# Fitting a nanobody to a VapC toxin

How do you hold a protein surface where greasy side chains lie among polar groups and exposed backbone? A binder has to cover the former while offering hydrogen bonds to the latter, which would otherwise be satisfied by water. That was the problem posed by a largely helical site on a type II toxin-antitoxin system VapC family toxin from Rhizobiaceae.

The target sequence: MWSVPLFSREHTSMVVGYILDTCVLSETSRVRPHPDVIRFMETASNLFIPAAAIMEFQQGITQLCSRDPVKAVQLTRWYQNLMTLGMPILETGKEVAEAWGTLAADPKLRNLIVSHPGAKRLRHGQDLHVAAAALVHRTPIATFNTRDFLLIHSCYPLPGIYNPQTDTWHTTNPHEASLEKIGAN

The starting nanobody: QVQLVESGGALVQPGGSLRLSCAASGFTVRDDTVRWYRQAPGKEREWVAGIISGSGRTSYEDSVEGRFTISRDDARNTVYLQMNSLKPEDTAVYYCTKWGRGPETGWLAQYWGQGTQVTVSS

In silico complex, binder last:
Amino acid sequence: MWSVPLFSREHTSMVVGYILDTCVLSETSRVRPHPDVIRFMETASNLFIPAAAIMEFQQGITQLCSRDPVKAVQLTRWYQNLMTLGMPILETGKEVAEAWGTLAADPKLRNLIVSHPGAKRLRHGQDLHVAAAALVHRTPIATFNTRDFLLIHSCYPLPGIYNPQTDTWHTTNPHEASLEKIGAN
Amino acid sequence: QVQLVESGGALVQPGGSLRLSCAASGFTVRDDTVRWYRQAPGKEREWVAGIISGSGRTSYEDSVEGRFTISRDDARNTVYLQMNSLKPEDTAVYYCTKWGRGPETGWLAQYWGQGTQVTVSS
Repeated sequence: MWSVPLFSREHTSMVVGYILDTCVLSETSRVRPHPDVIRFMETASNLFIPAAAIMEFQQGITQLCSRDPVKAVQLTRWYQNLMTLGMPILETGKEVAEAWGTLAADPKLRNLIVSHPGAKRLRHGQDLHVAAAALVHRTPIATFNTRDFLLIHSCYPLPGIYNPQTDTWHTTNPHEASLEKIGAN
Repeated sequence: QVQLVESGGALVQPGGSLRLSCAASGFTVRDDTVRWYRQAPGKEREWVAGIISGSGRTSYEDSVEGRFTISRDDARNTVYLQMNSLKPEDTAVYYCTKWGRGPETGWLAQYWGQGTQVTVSS
């Protein structure tokens, strides 16, 4: 099988911050959000919204419009509020789309594209999109769904996987490595 | 009640320096992350610099790194932005901000000061 190195940017520094998976962002819409997640959101230096999460919000709100229109309006208002917070949005440009296509073609990752009836997680299709953004932007992912991203990581090493509910890195912490380079001099 | 009050904005010539202050009340600057944003006329607000809770590690937007320095004085509960080598493109209203839960919805919200005008005229 022929492969091209899609992620070789030897002179590009690791970006300080976190790409927020949809589950982490959605926690801020709950009446009683997990306090450690809120504190993470308040205290992290840079937080990025991937276009993948925007797609998932729009999909979820649209699906809810027929089943629970009152909730759909509430989530729309929450989404509009989220967009006012000034978090940079990581757009799906050519490089992210190419990386996403590479991940989606890998047979080892097929279960992350297709949901089965009765599966507890019905939104697996965007994990590859979030991972593609992380690879291109060299930025770790904040997520509660560490199992799926660890599978991706085993095939395509991710910059990092962090769970803010448990304050746990499931990879080497890239921010300590970056801080060590700065502080070693 | 969270409040942020910026001061120190002025008119300066290119190459000049200013120090902005952000006096905080209702929270402790050591225990929270404080960020500076700026907004030029007709443009969106943009992040400039931040100082994180605890360790006080700092970060900067690329165009200001090396020229601007964020710092804090825990005893005065105040965050500063030292701005050196000012350029006309630094002309903006500067805001210090923090995130927290909004009082109406409980959703994450950004608390803003009133802002302080910095004008760099050639």

Every structure and outcome here was computed, so the verdicts describe predicted interface quality, untested by experiment. Numbering runs sequentially along each chain, without an antibody scheme. Replacements were always in the binder, and each variant was built from, and compared with, the current lead, initially the starting nanobody.

## 1. D32N+I52V

We begin with D32 in CDR1, which sat near the similarly charged target E42, and I52 in CDR2, which rested on target S45. Replacing both was predicted to be helpful, and this variant became the current lead.

N32 only grazed target R39 and E42, V52 kept the serine contact, and binder L108 reached target T28. Relief of charge repulsion was a plausible reason, although the two replacements were not separated.

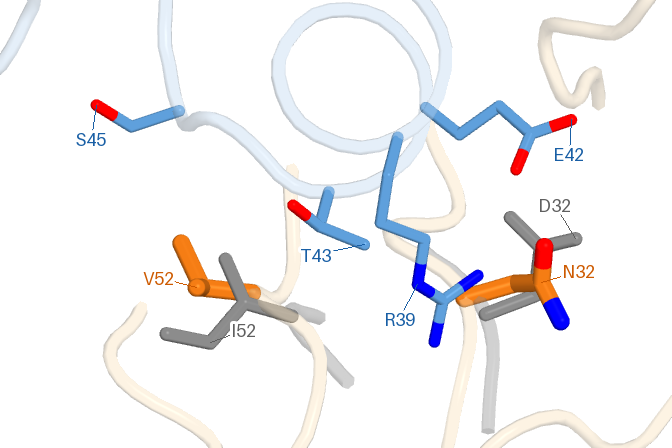
D32N+I52V, with old side chains in gray, new ones in orange, and target R39, E42, T43 and S45 in blue. Here and below, any dashes link polar atoms that lie close in one sampled model; only those that persist from model to model count as bonds in the text.

## 2. R57Q+W99V

In CDR2, R57 hydrogen-bonded to the backbone of target H175, while W99 in CDR3 lay against target M41, L47 and M87. The pair was predicted to be very harmful.

No reliable binding arrangement emerged. Valine may have been too small to cover that hydrophobic patch, but losing the arginine could also have mattered.

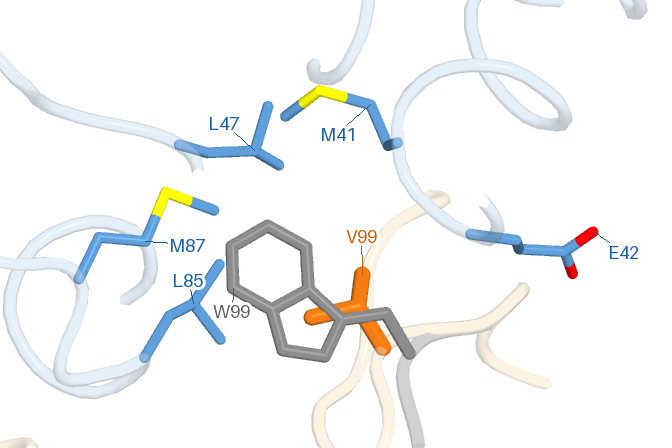
W99V beside target M41, E42, L47, L85 and M87.

## 3. W107F+Q110G

Further along CDR3, W107 contacted target S29, R77, W78 and N81, and Q110 leaned on target L85. These replacements were predicted to be very helpful, and both were carried forward.

The binder shifted. F107 kept the tryptophan's partners and added target Q74, while the G110 backbone hydrogen-bonded to target T84. Binder R35 gained bonds to the backbone of target M41 and E42, binder T33 switched from target T43 to E42, and binder V52 left target S45. Smaller residues probably let the whole face settle differently, though neither replacement can take the credit alone.

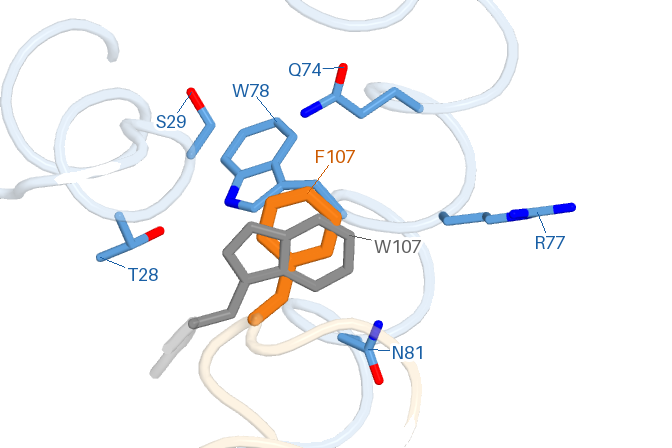
W107F among target T28, S29, Q74, R77, W78 and N81.

## 4. V52N+G110Y

Binder V52 now rested on target T43, and G110 made its backbone bond to target T84. The prediction for changing them was severe harm.

The variant could not be placed with confidence. Tyrosine may have crowded a close backbone approach, while asparagine put a polar group at a packing contact.

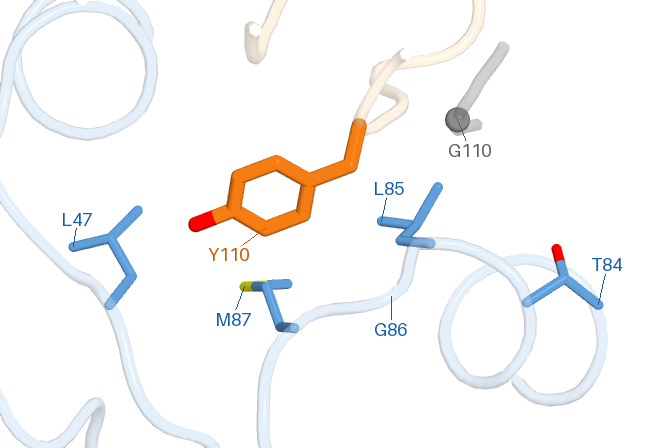
G110Y near target L47, T84, L85, G86 and M87.

## 5. W99L+A109W

In the current lead, W99 covered target M41, L47, L85 and M87 and hydrogen-bonded to the L85 backbone. A109, also in CDR3, touched target N81. This combination was predicted to be strongly harmful.

Both new side chains merely brushed the target, and binder F107 lost target S29. Leucine lacks the indole's breadth and its NH donor, and a tryptophan elsewhere in the loop apparently could not compensate.

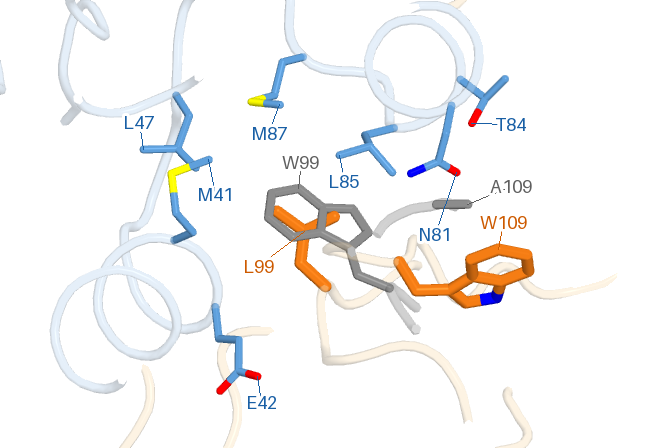
W99L+A109W with target M41, E42, L47, N81, T84, L85 and M87.

## 6. F107W+G110L

Binder F107 lay among target S29, Q74, R77, W78 and N81, with G110 bonded to target T84. Enlarging both was predicted to do great harm.

In a shifted pose, W107 kept only target R77, W78 and N81, and L110 traded the backbone bond for contact with target L85. Binder R35 lost its bonds to target M41 and E42. This roughly reversed variant 3, supporting the idea that bulk here altered how the nanobody sat.

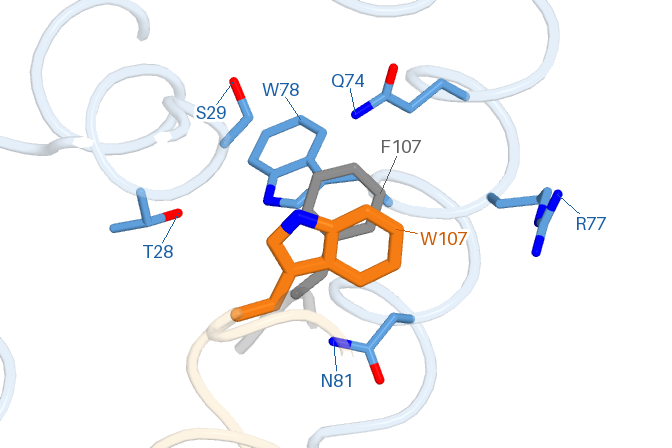
F107W against target T28, S29, Q74, R77, W78 and N81.

## 7. L108F+A109E

These CDR3 neighbors touched target L85 and N81, respectively. Their replacement was predicted to be harmful, and the current lead stayed.

F108 spread across target T28, I38, M41, E42 and L85, but E109 made only glancing contact, and binder F107 lost target N81. The wider coverage may have been outweighed by disturbed packing around that asparagine.

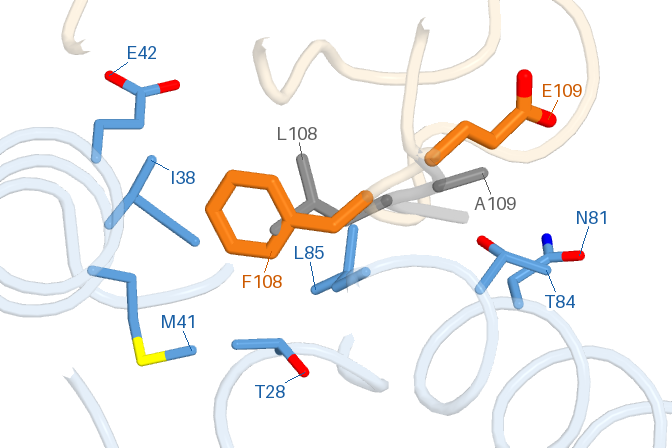
L108F+A109E beside target T28, I38, M41, E42, N81, T84 and L85.

## 8. R35T+R57T

Both arginines hydrogen-bonded to target backbone: R35, in CDR1, at M41, E42 and A44, and R57 at T43. Exchanging them for threonines was predicted to be highly harmful.

No dependable pose was found. Threonine can donate a hydrogen bond, but it probably lacked the reach and the spread of donors that arginine supplied.

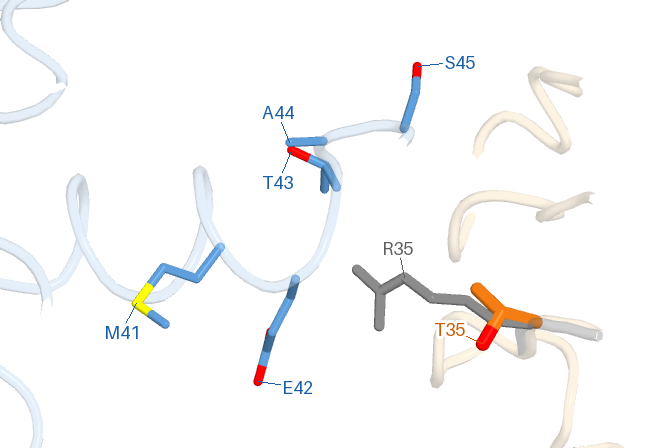
R35T, with the variant laid onto the earlier design's pose, near target M41, E42, T43, A44 and S45.

## 9. R57L+G110A

Here the original bonds ran from R57 to the backbone of target T43, and from the G110 backbone to target T84. The predicted effect was very harmful.

The binder moved, leaving L57 skimming target V16 and A110 resting on target L85, while binder R35 lost its bond to target E42. Leucine's side chain cannot hydrogen-bond, and even a methyl group at 110 may have been too much.

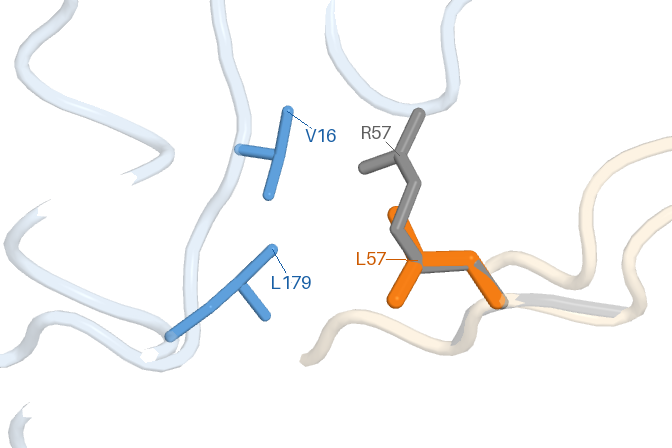
R57L, with the old binder laid onto the new pose, near target V16 and L179.

## 10. L108N+G110S

Binder L108 and G110 met the adjacent target residues L85 and T84. Introducing polar side chains at both was predicted to be severely harmful.

The binding geometry became uncertain. Asparagine presumably made a poor partner for the target's leucine, and serine may have restricted a backbone shape available to glycine.

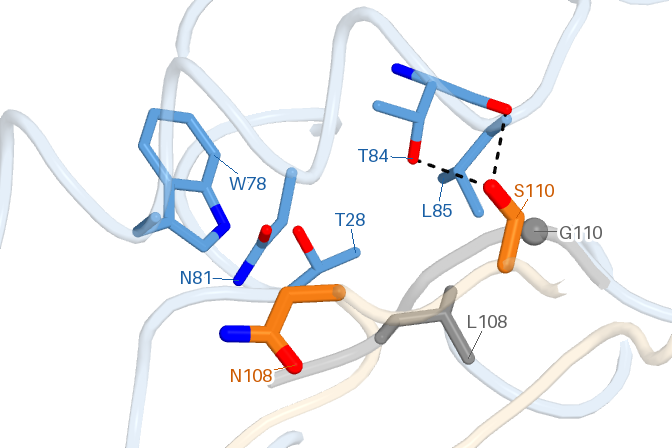
L108N+G110S with target T28, W78, N81, T84 and L85.

## 11. A109Y+G110F

Aromatic rings next replaced A109, which touched target N81, and G110, which bonded to target T84. Great harm was predicted.

With no trustworthy pose to inspect, we can only infer the cause: this stretch of CDR3 probably ran too close to the target helix to accommodate the rings.

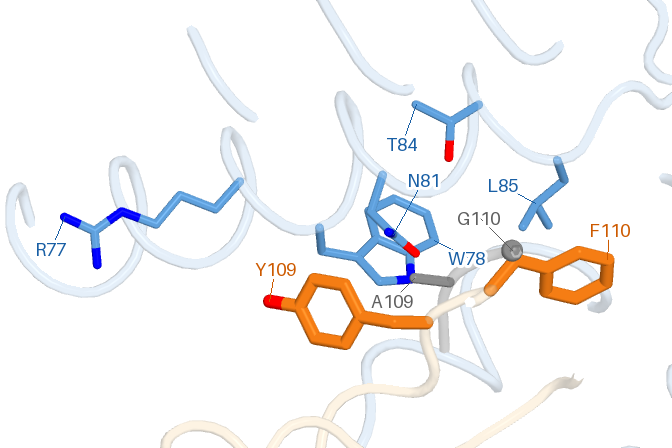
A109Y+G110F alongside target R77, W78, N81, T84 and L85.

## 12. R35Y+L108G

Binder R35 engaged the backbone of target M41, E42 and A44, while L108 covered target L85. Together, the replacements were predicted to be very harmful.

No convincing complex resulted. Tyrosine was unlikely to reproduce arginine's bonding pattern, and glycine removed a hydrophobic side chain, so either could have contributed.

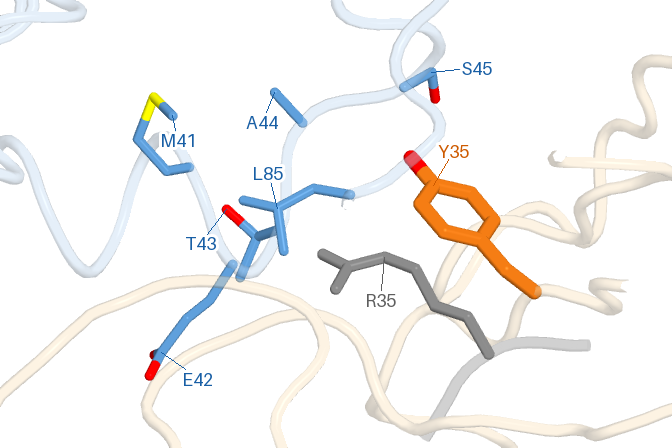
R35Y facing target M41, E42, T43, A44, S45 and L85.

## 13. R101E+G102D

Neither of these CDR3 residues had a consistent target contact in the current lead. Making both acidic was predicted to be helpful, and the variant took over as the current lead.

D102 packed against target N81 and hydrogen-bonded to it, while E101 still had no steady partner. A carboxylate suits asparagine's amide donor, making this the likelier explanation, although the charge reversal at 101 could also have helped.

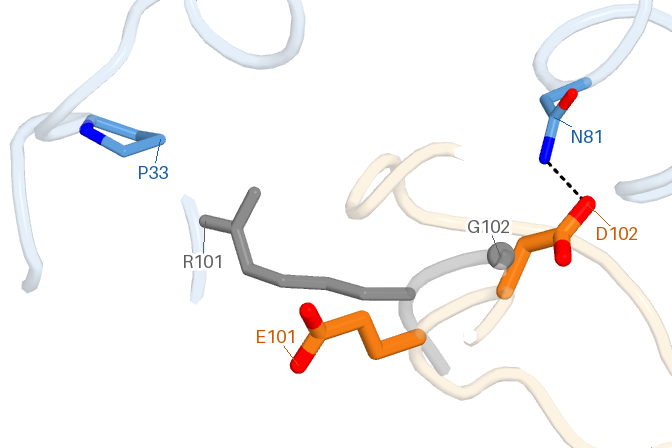
R101E+G102D near target P33 and N81.

## 14. R35E+G54N

Binder R35 still held the backbone of target M41, E42 and A44, whereas G54 in CDR2 had no lasting contact. This pairing was predicted to be strongly harmful.

The nanobody had no well-defined placement. Backbone carbonyls need donors, so glutamate probably turned an attraction into a repulsion. The part played by G54N remained unknown.

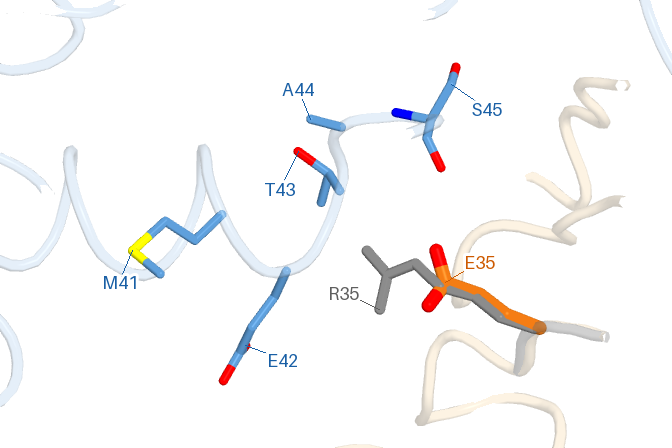
R35E, with the variant laid onto the earlier design's pose, beside target M41, E42, T43, A44 and S45.

## 15. G56Q+W99E

G56 in CDR2 had no regular partner, while W99 occupied the patch of target M41, L47, L85 and M87. The changes came out as highly harmful in the prediction.

No credible pose emerged. Burying a carboxylate among methionines and leucines is costly, which made W99E the likelier culprit.

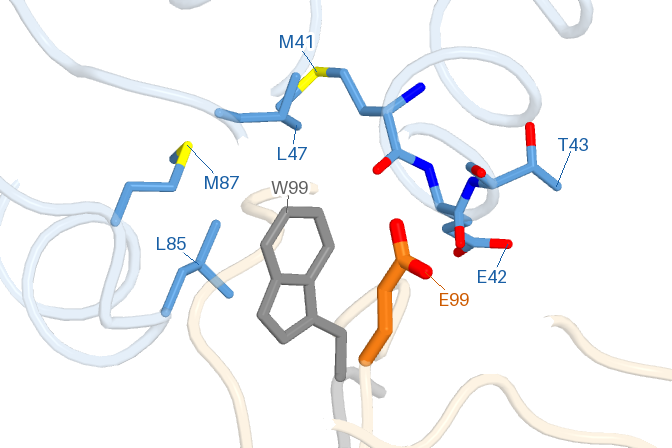
W99E, with the variant laid onto the earlier design's pose, among target M41, E42, T43, L47, L85 and M87.

## 16. S55N+W99L

S55 in CDR2 lacked a stable contact, and W99 both covered the hydrophobic patch and bonded to the backbone of target L85. Replacing them was predicted to be very harmful.

N55 remained unengaged, and L99 kept only target L85. The pose shifted, costing binder R35 its bonds to target M41 and E42. As in variant 5, hydrophobicity alone seemed insufficient at 99.

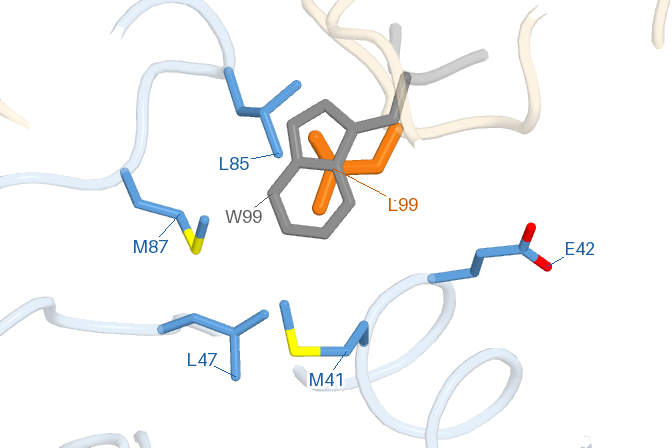
W99L against target M41, E42, L47, L85 and M87.

## 17. D102Y+A109D

Binder D102 and A109 both touched target N81, the aspartate also making a hydrogen bond. The prediction was for severe harm, and neither replacement was kept.

D109 bonded to target N81, but Y102 only brushed target V31 and R32. Binder T105 lost its bond to target N81, binder R57 its bond to target T43, and binder F107 its contact with target S29. Moving the carboxylate apparently preserved an interaction while unsettling others.

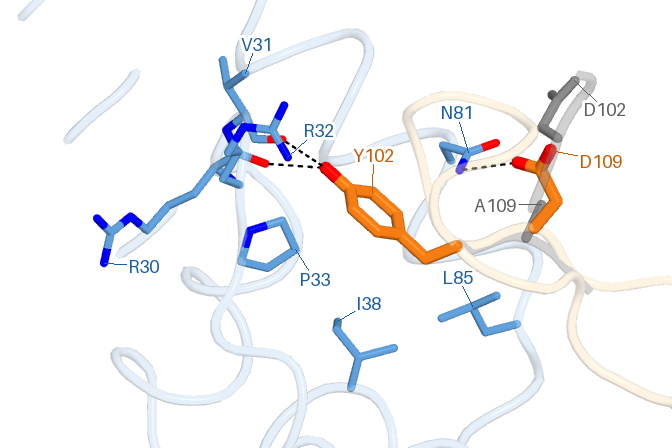
D102Y+A109D, with the old binder laid onto the new pose, near target R30, V31, R32, P33, I38, N81 and L85.

## What the predictions favored

The best design was variant 13, carrying D32N+I52V+R101E+G102D+W107F+Q110G. It ranked far above the start, with a confidently predicted interface.

Its sequence: QVQLVESGGALVQPGGSLRLSCAASGFTVRDNTVRWYRQAPGKEREWVAGIVSGSGRTSYEDSVEGRFTISRDDARNTVYLQMNSLKPEDTAVYYCTKWGEDPETGFLAGYWGQGTQVTVSS

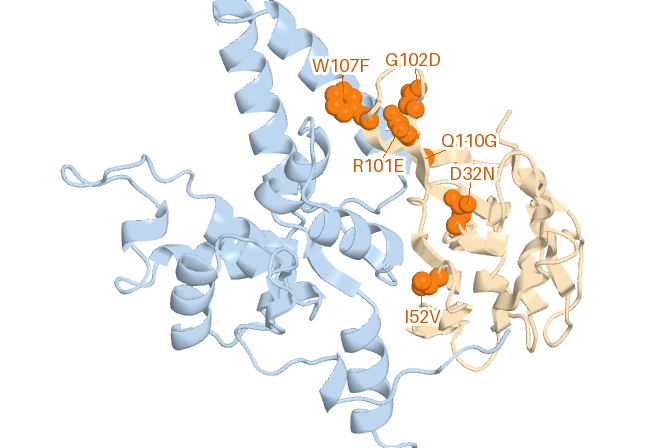
The final complex, with the target pale blue, the binder pale orange, and side chains that differ from the start as orange spheres.

So what did this target want? Replacements came in pairs, so preferences at single positions remain inferences. The predictions favored tryptophan at binder 99, spanning target M41, L47, L85 and M87, and arginine at binder 35, bonding to the backbone of target M41, E42 and A44. Binder T33 and R57 also engaged target backbone, as did framework residues Y37, W47 and W112.

Along CDR3, they favored phenylalanine at 107, leucine at 108, alanine at 109 and glycine at 110, with D102 and T105 as polar partners for target N81. A neutral residue at binder 32 also seemed to suit the nearby target E42.

The things to avoid, by these predictions, were smaller or charged residues at 99, loss of the arginines at 35 and 57, loss of hydrophobic character at 108, added bulk at 109, and a side chain at 110.